# Nanobody substitutions against a Verrucomicrobiaceae nucleotidyltransferase

Target, a nucleotidyltransferase from Verrucomicrobiaceae: MSKRELVALNRMAILALAARHGLEEVRLFGSAARGDEHEASDVDLFVKRKPGSDPWLLYDFGDAVKALLGCPVDVIPDAPLLRPTLRDDILKEAVPV

Starting nanobody, numbered sequentially along the chain: QVQLVESGGGVVQTGDSLMLSCTVSGHTSRSRVYGWFRQTPRKQREFVAAIRALDGRTIYGNSVKGRFTVSRDNAKNMVYLRMNSLKPEDTAVYFCAVRPLSDSDVEPESDYKYWGQGTQVTVSS

Modelled complex:
């Protein structure tokens, strides 16, 4: 099963976890989104933090999705400190969860 | 939960080099910023260096620029501080710490929630 398919099968659970952790606009990016992942590749998620939310909840979300999917997960927030070229690269390939 | 454990401290002479290591456990993420701070009994905790896990961008305190290098190994969940040209003024307990990536400056210690227990570095004249 591809990691993109794994994410799709768990879409509702991932979005519920995101909401509980003050996150929205969850997108899949990286090798899983492109379909060229290796077995050890992370599932890469790009998210927006709700205003006023605790930024530390991002890590709890990542841990919860890792436990749900049984594979490595990395969560990157859309934040102003993010380099614009990197942000643009993420958005080029990102797909909604 | 993130746990950090420093190692590599010791007693060295002025002019020596030393490398500190920080083992990071718990969920790892490229969206983290790792910082090194140091504390002497007489002073507030001082910012030493930080590295952004995502892109490796580094920031150094003025007192260590050109002498110290921060680095990380994502595969091993390790953060390093190589300290060259050590001076007695570098004597301190060194802490590694973690904060989330955000739009704030990385130097304020109040933005770092999880801290190691520290490792002592003593530089003899």

All structures and binding outcomes here came from computation, and none was measured.

## 1. L54->E and D55->E

With both CDR2 substitutions, the nanobody scored below the starting design, which remained the baseline. Binder L54 had packed against target I76 and L86, while binder D55 formed a salt bridge with target R83. The variant could not be placed confidently. Putting a charge against hydrophobic side chains may have been costly, though neither substitution was tested alone.

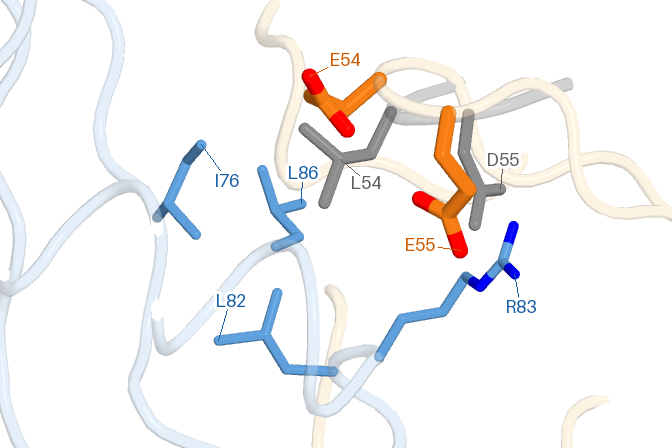
L54->E and D55->E beside target I76, L82, R83 and L86, with old side chains gray, new ones orange and target residues blue. In every panel, a dashed line is a polar contact in that particular model; the text goes by what most predictions agree on, which may be fewer bonds.

## 2. S31->D

This CDR1 substitution gave a poorer predicted binder. The serine had hydrogen-bonded to the backbone of target V75 and rested against I76, whereas the aspartate variant had no reliable pose. A larger, charged group probably fitted badly so close to the target's strand.

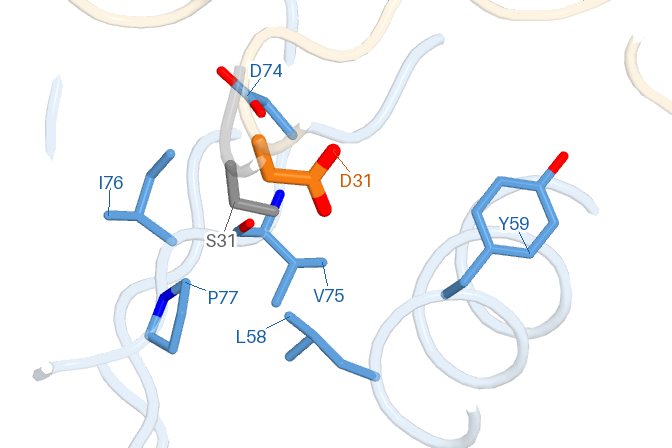
S31->D among target L58, Y59, D74, V75, I76 and P77.

## 3. S104->Y and Y114->D

The CDR3 pair scored below the baseline. Binder S104 had only grazed target L81, and binder Y114 had no consistent partner. These sparse contacts did not explain why the variant lacked a convincing pose.

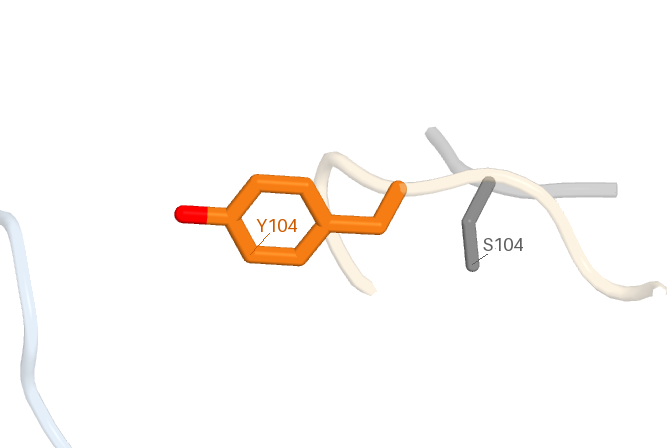
S104->Y, with no target residue near enough to be drawn.

## 4. D103->F

Phenylalanine at this CDR3 position made a far better predicted binder, which became the baseline. The aspartate had lain against target P80, but the new ring packed on target P55. Binder S31 gained a backbone hydrogen bond to target Y59 while binder R99 lost one, and binder S102 settled against target R49. Aromatic rings pack well on proline, so this nonpolar patch plausibly suited phenylalanine better than a carboxylate.

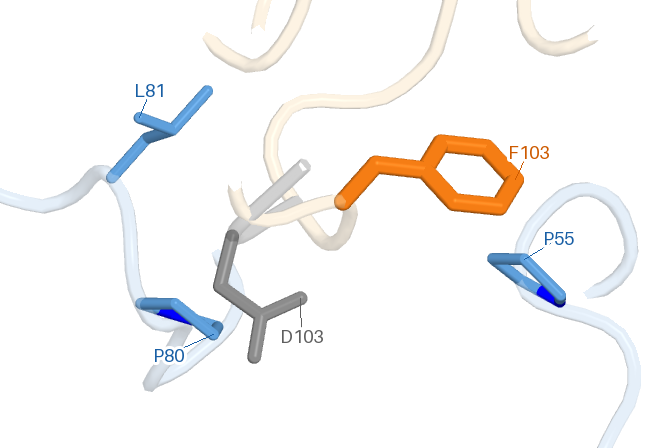
D103->F with target P55, P80 and L81.

## 5. R32->D

Reversing this CDR1 charge dropped the design far below the baseline. Arginine had packed on target Y59, and aspartate kept that contact while adding a hydrogen bond. Elsewhere, binder S29 lost its packing on Y59, S31 its backbone hydrogen bond to Y59, and L101 its packing on target P77. In this sequence context, the new bond apparently did not make up for the surrounding losses.

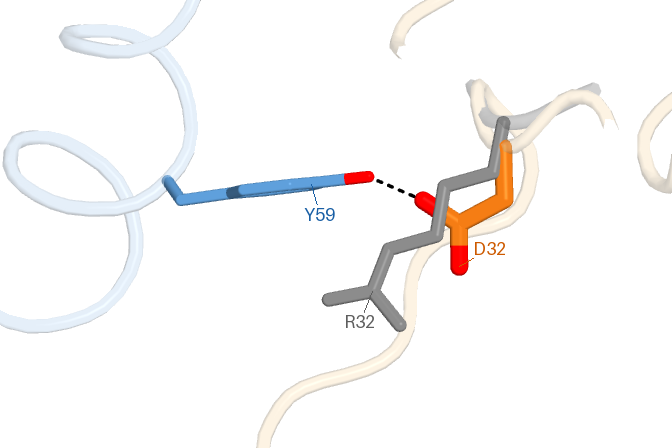
R32->D next to target Y59.

## 6. H27->R and S31->I

Together these CDR1 substitutions produced a much poorer predicted binder. Binder H27 had packed on target D63, while S31 hydrogen-bonded with target Y59 and V75 and lay against I76 and P77. No dependable pose emerged. Isoleucine's bulk and lack of a hydroxyl were plausible causes, but its effect was not isolated.

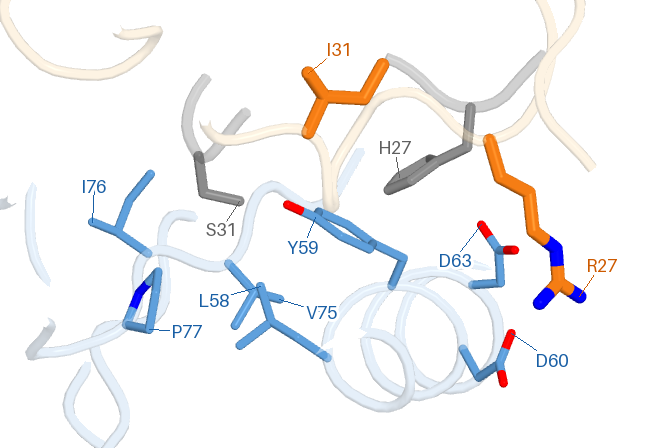
S31->I and H27->R, laid onto the earlier design's pose, near target Y59, D63, V75, I76 and P77.

## 7. D55->A and V106->P

This variant scored far below the baseline, and its placement was uncertain. Alanine could not reproduce binder D55's salt bridge to target R83. Binder V106 had scarcely reached target L81, but proline restricts the backbone and might have reshaped CDR3. Either substitution could have been responsible.

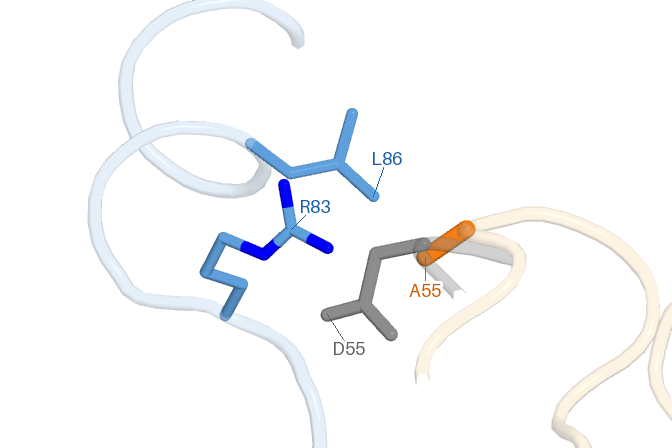
D55->A near target R83 and L86.

## 8. R30->K

Lysine here in CDR1 made a poorer predicted binder. Arginine had formed salt bridges with target D44 and D74. Lysine kept the backbone hydrogen bond to D74 and packed against it, but the bridges disappeared. Charge alone seemed insufficient, perhaps because arginine's longer reach and broad guanidinium group were needed to span the acids.

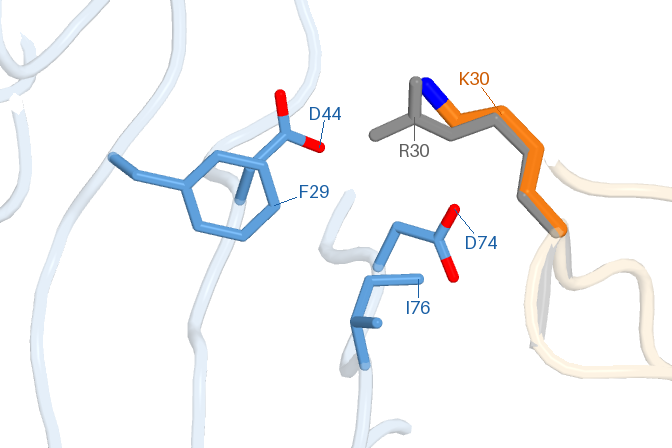
R30->K with target F29, D44, D74 and I76.

## 9. R32->N and P100->S

The pair scored below the baseline. Binder N32 replaced packing on target Y59 with a hydrogen bond. In CDR3, P100 had sat against target P55, W56 and Y59, whereas serine merely brushed W56, L58 and P77. Binder Y114 gained packing on Y59, but H27, S29 and S31 lost contacts. Removing proline's nonpolar ring from the helix surface may have contributed.

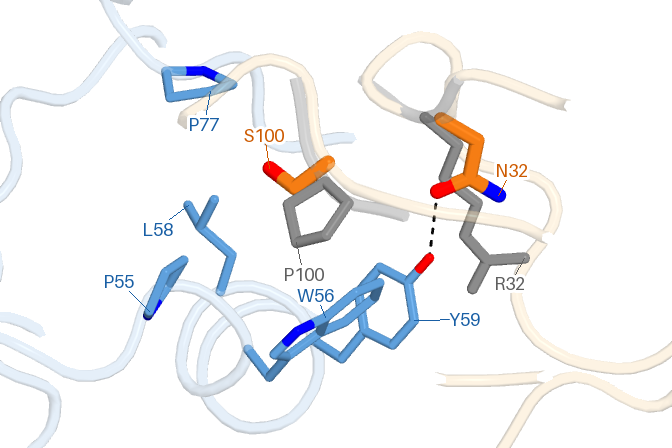
P100->S and R32->N with target P55, W56, L58, Y59 and P77.

## 10. T28->S and R57->L

A much poorer predicted binder resulted. In CDR1, T28 had no steady partner, and serine only skimmed target D74. In CDR2, R57 had sat near the like-charged target R83, and leucine made no lasting contact. Removing a possible repulsion might have been expected to help, so the contacts left this outcome unexplained.

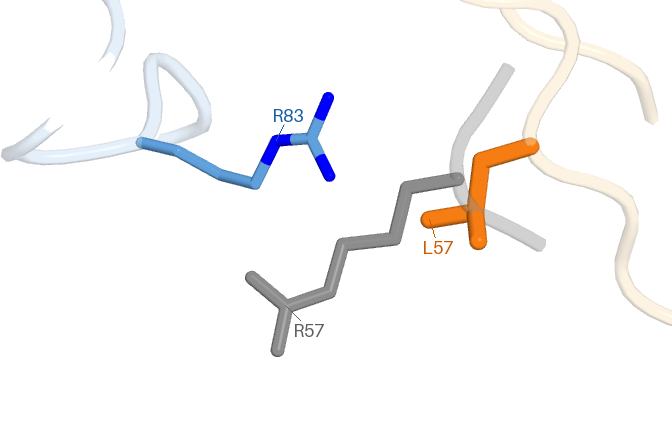
R57->L near target R83.

## 11. S102->L

With leucine at this CDR3 position, the design scored below the baseline. It retained serine's packing on target R49 and also reached target P55. The added contact brought no benefit, possibly because a bulky side chain crowded the loop.

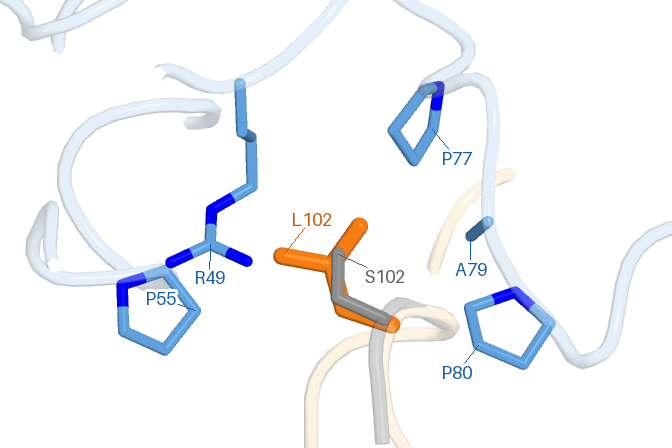
S102->L among target R49, P55, P77, A79 and P80.

## 12. R99->S

This CDR3 substitution sent the design far below the baseline and left it without a credible pose. The arginine had touched target W56, Y59 and L81 only lightly, too little to explain the drop. It may have supported the loop's shape.

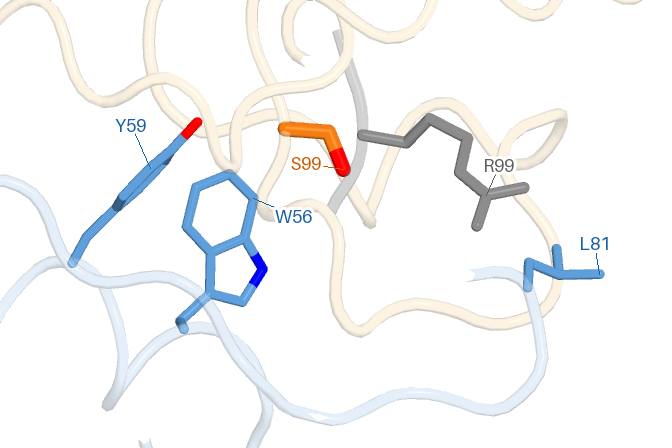
R99->S with target W56, Y59 and L81.

## 13. P100->V and S102->Y

The double substitution was a far poorer predicted binder. Binder P100 had packed on target P55, W56 and Y59, and S102 on target R49, but the variant's position could not be established. Losing proline's rigidity, adding tyrosine's bulk, or both could have disturbed CDR3.

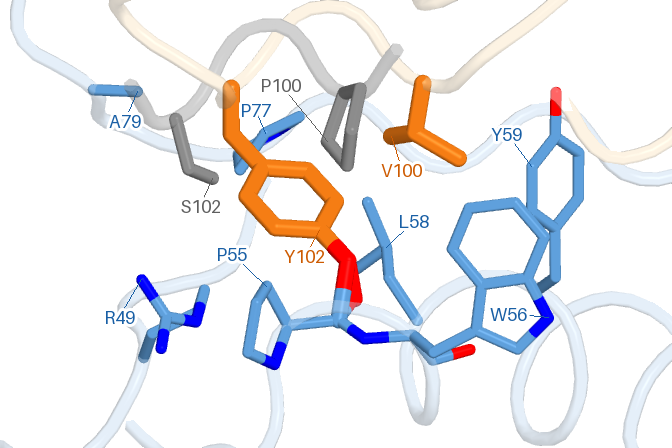
S102->Y and P100->V near target R49, P55, W56, Y59 and P77.

## 14. S31->H

Histidine scored far below the baseline and yielded no trustworthy pose. Serine had nestled against target I76 and P77, with hydrogen bonds to Y59 and V75. Since variants carrying aspartate and isoleucine had also fared badly, the site probably had room only for a small side chain.

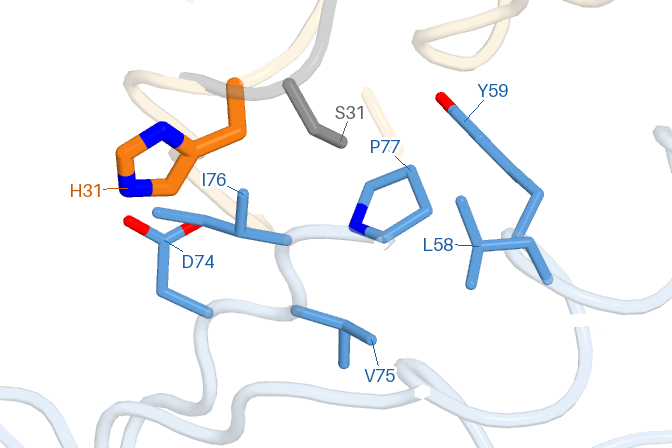
S31->H among target L58, Y59, D74, V75, I76 and P77.

## 15. H27->W and R57->Q

These substitutions made a poorer predicted binder. Binder W27 packed on target Y59, giving up histidine's contact with D63, and binder Q57 hardly touched target R83. Again, removing the charge at position 57 came with no gain, although the lost D63 contact could also have mattered.

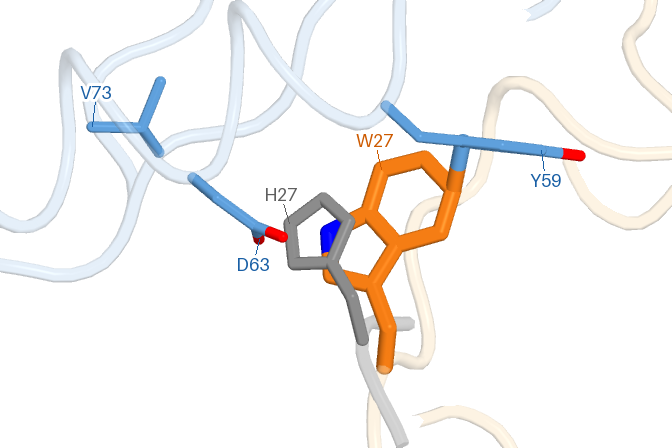
H27->W with target Y59, D63 and V73.

## 16. P100->A and L101->Y

The variant scored below the baseline. Binder A100 kept proline's contacts with target P55, W56 and Y59. Binder L101 had packed on target P77, L81 and L82; tyrosine exchanged L82 for A79 and added backbone-mediated hydrogen bonds with Y59 and L81. The contacts offered no clear explanation, though alanine may have left the loop more flexible.

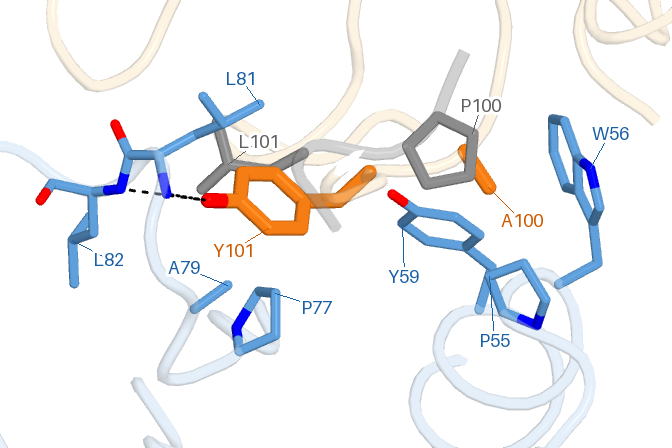
L101->Y and P100->A with target P55, W56, Y59, P77, A79, L81 and L82.

## 17. R52->I and K113->R

This pair scored far above the baseline and replaced it. In CDR2, I52 kept the packing on target L81, losing arginine's hydrogen bond to that backbone but also its positive charge near target R83. In CDR3, R113 stayed against target W56 and added a salt bridge to target D54. Binder R57 picked up a hydrogen bond to the L81 backbone, and L101 reached target A79. Reduced repulsion and the new bridge could both have helped.

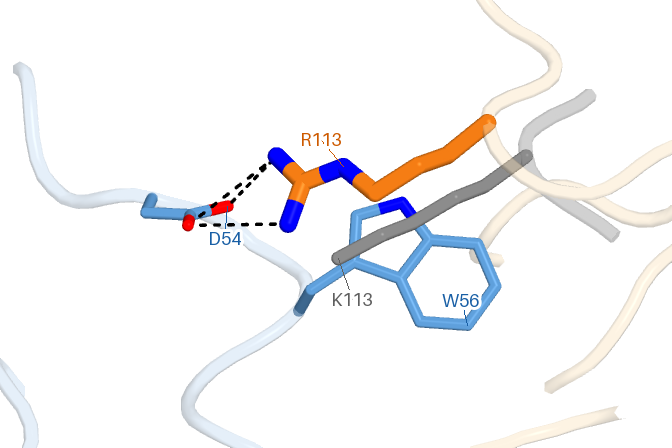
K113->R with target D54 and W56.

## 18. R32->D and S102->G

The combination was a better predicted binder and became the baseline. Binder D32 traded packing on target Y59 for a hydrogen bond, and G102 replaced packing on target R49 with a backbone hydrogen bond. Binder H27 gained packing on Y59, and R99 and F103 on target W56, while S29, S31 and V98 lost contacts.

R32->D alone had scored far below the baseline in round 5. Glycine may have let CDR3 settle closer, or the round 17 substitutions may have changed how aspartate was tolerated.

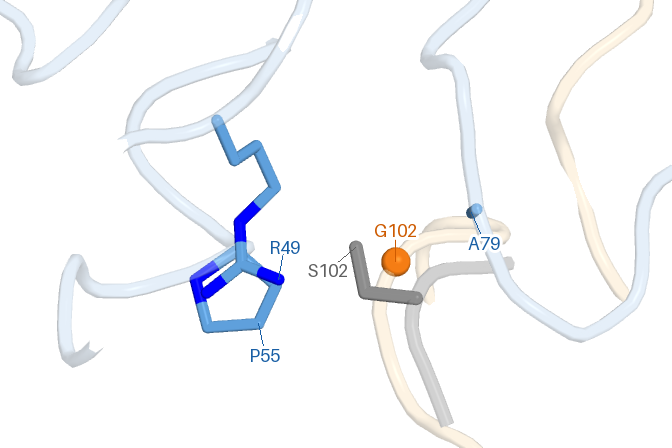
S102->G with target R49, P55 and A79.

## 19. H27->R and S104->N

This variant scored about level with the baseline, which was kept. Binder R27 preserved packing on target Y59 and turned histidine's hydrogen bond with D63 into a salt bridge. Binder N104 stayed peripheral, grazing target P80 as well as L81, and R99 regained a backbone hydrogen bond to Y59. The tolerance of R27 here pointed toward S31->I as the problem in round 6, although the background differed.

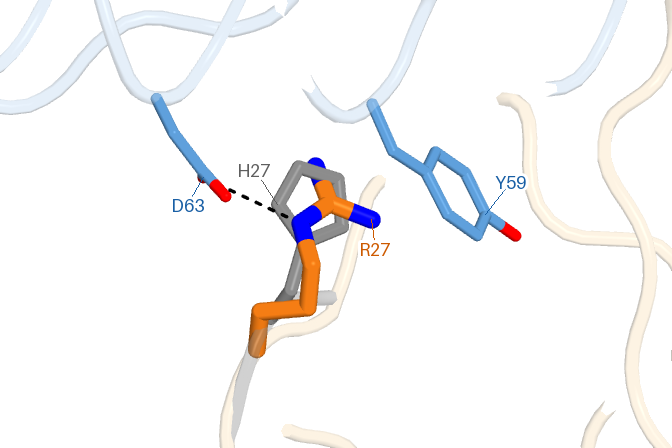
H27->R with target Y59 and D63.

## What the predictions favored

The best design came from round 18 and carried R32->D, R52->I, S102->G, D103->F and K113->R. It was a far better predicted binder than the start, with a confidently modelled interface.

Final nanobody: QVQLVESGGGVVQTGDSLMLSCTVSGHTSRSDVYGWFRQTPRKQREFVAAIIALDGRTIYGNSVKGRFTVSRDNAKNMVYLRMNSLKPEDTAVYFCAVRPLGFSDVEPESDYRYWGQGTQVTVSS

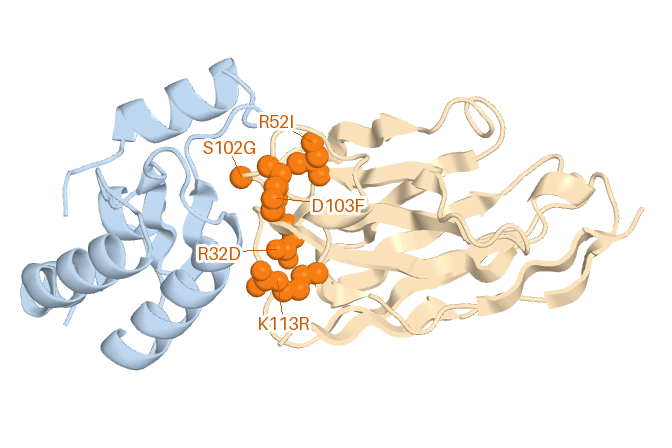
The final complex, with the target pale blue, the binder pale orange and side chains that differ from the start as orange spheres.

Along the target's strands, the predictions favored binder R30 bridging D44 and D74, and a small serine at 31 against V75 and I76. Nearby, binder H27 or R27 could engage target D63.

On the target helix bearing P55, W56 and Y59, they favored ring side chains at binder 100 and 103, with arginine retained at 99. Binder R113 paired with target D54, G102 with target R49 and D32 with target Y59, though these gains came only in combinations.

Around target I76, P77, L81 and L86, the preferred design used aliphatic side chains at binder 52, 54 and 101, with binder D55 facing target R83.

The predictions argued against larger residues at binder 31 or 102, lysine at 30 and serine at 99. Variants replacing D55, R57 or P100 also scored below the baseline, always alongside another substitution. Extra contacts alone were no guarantee of a better predicted binder.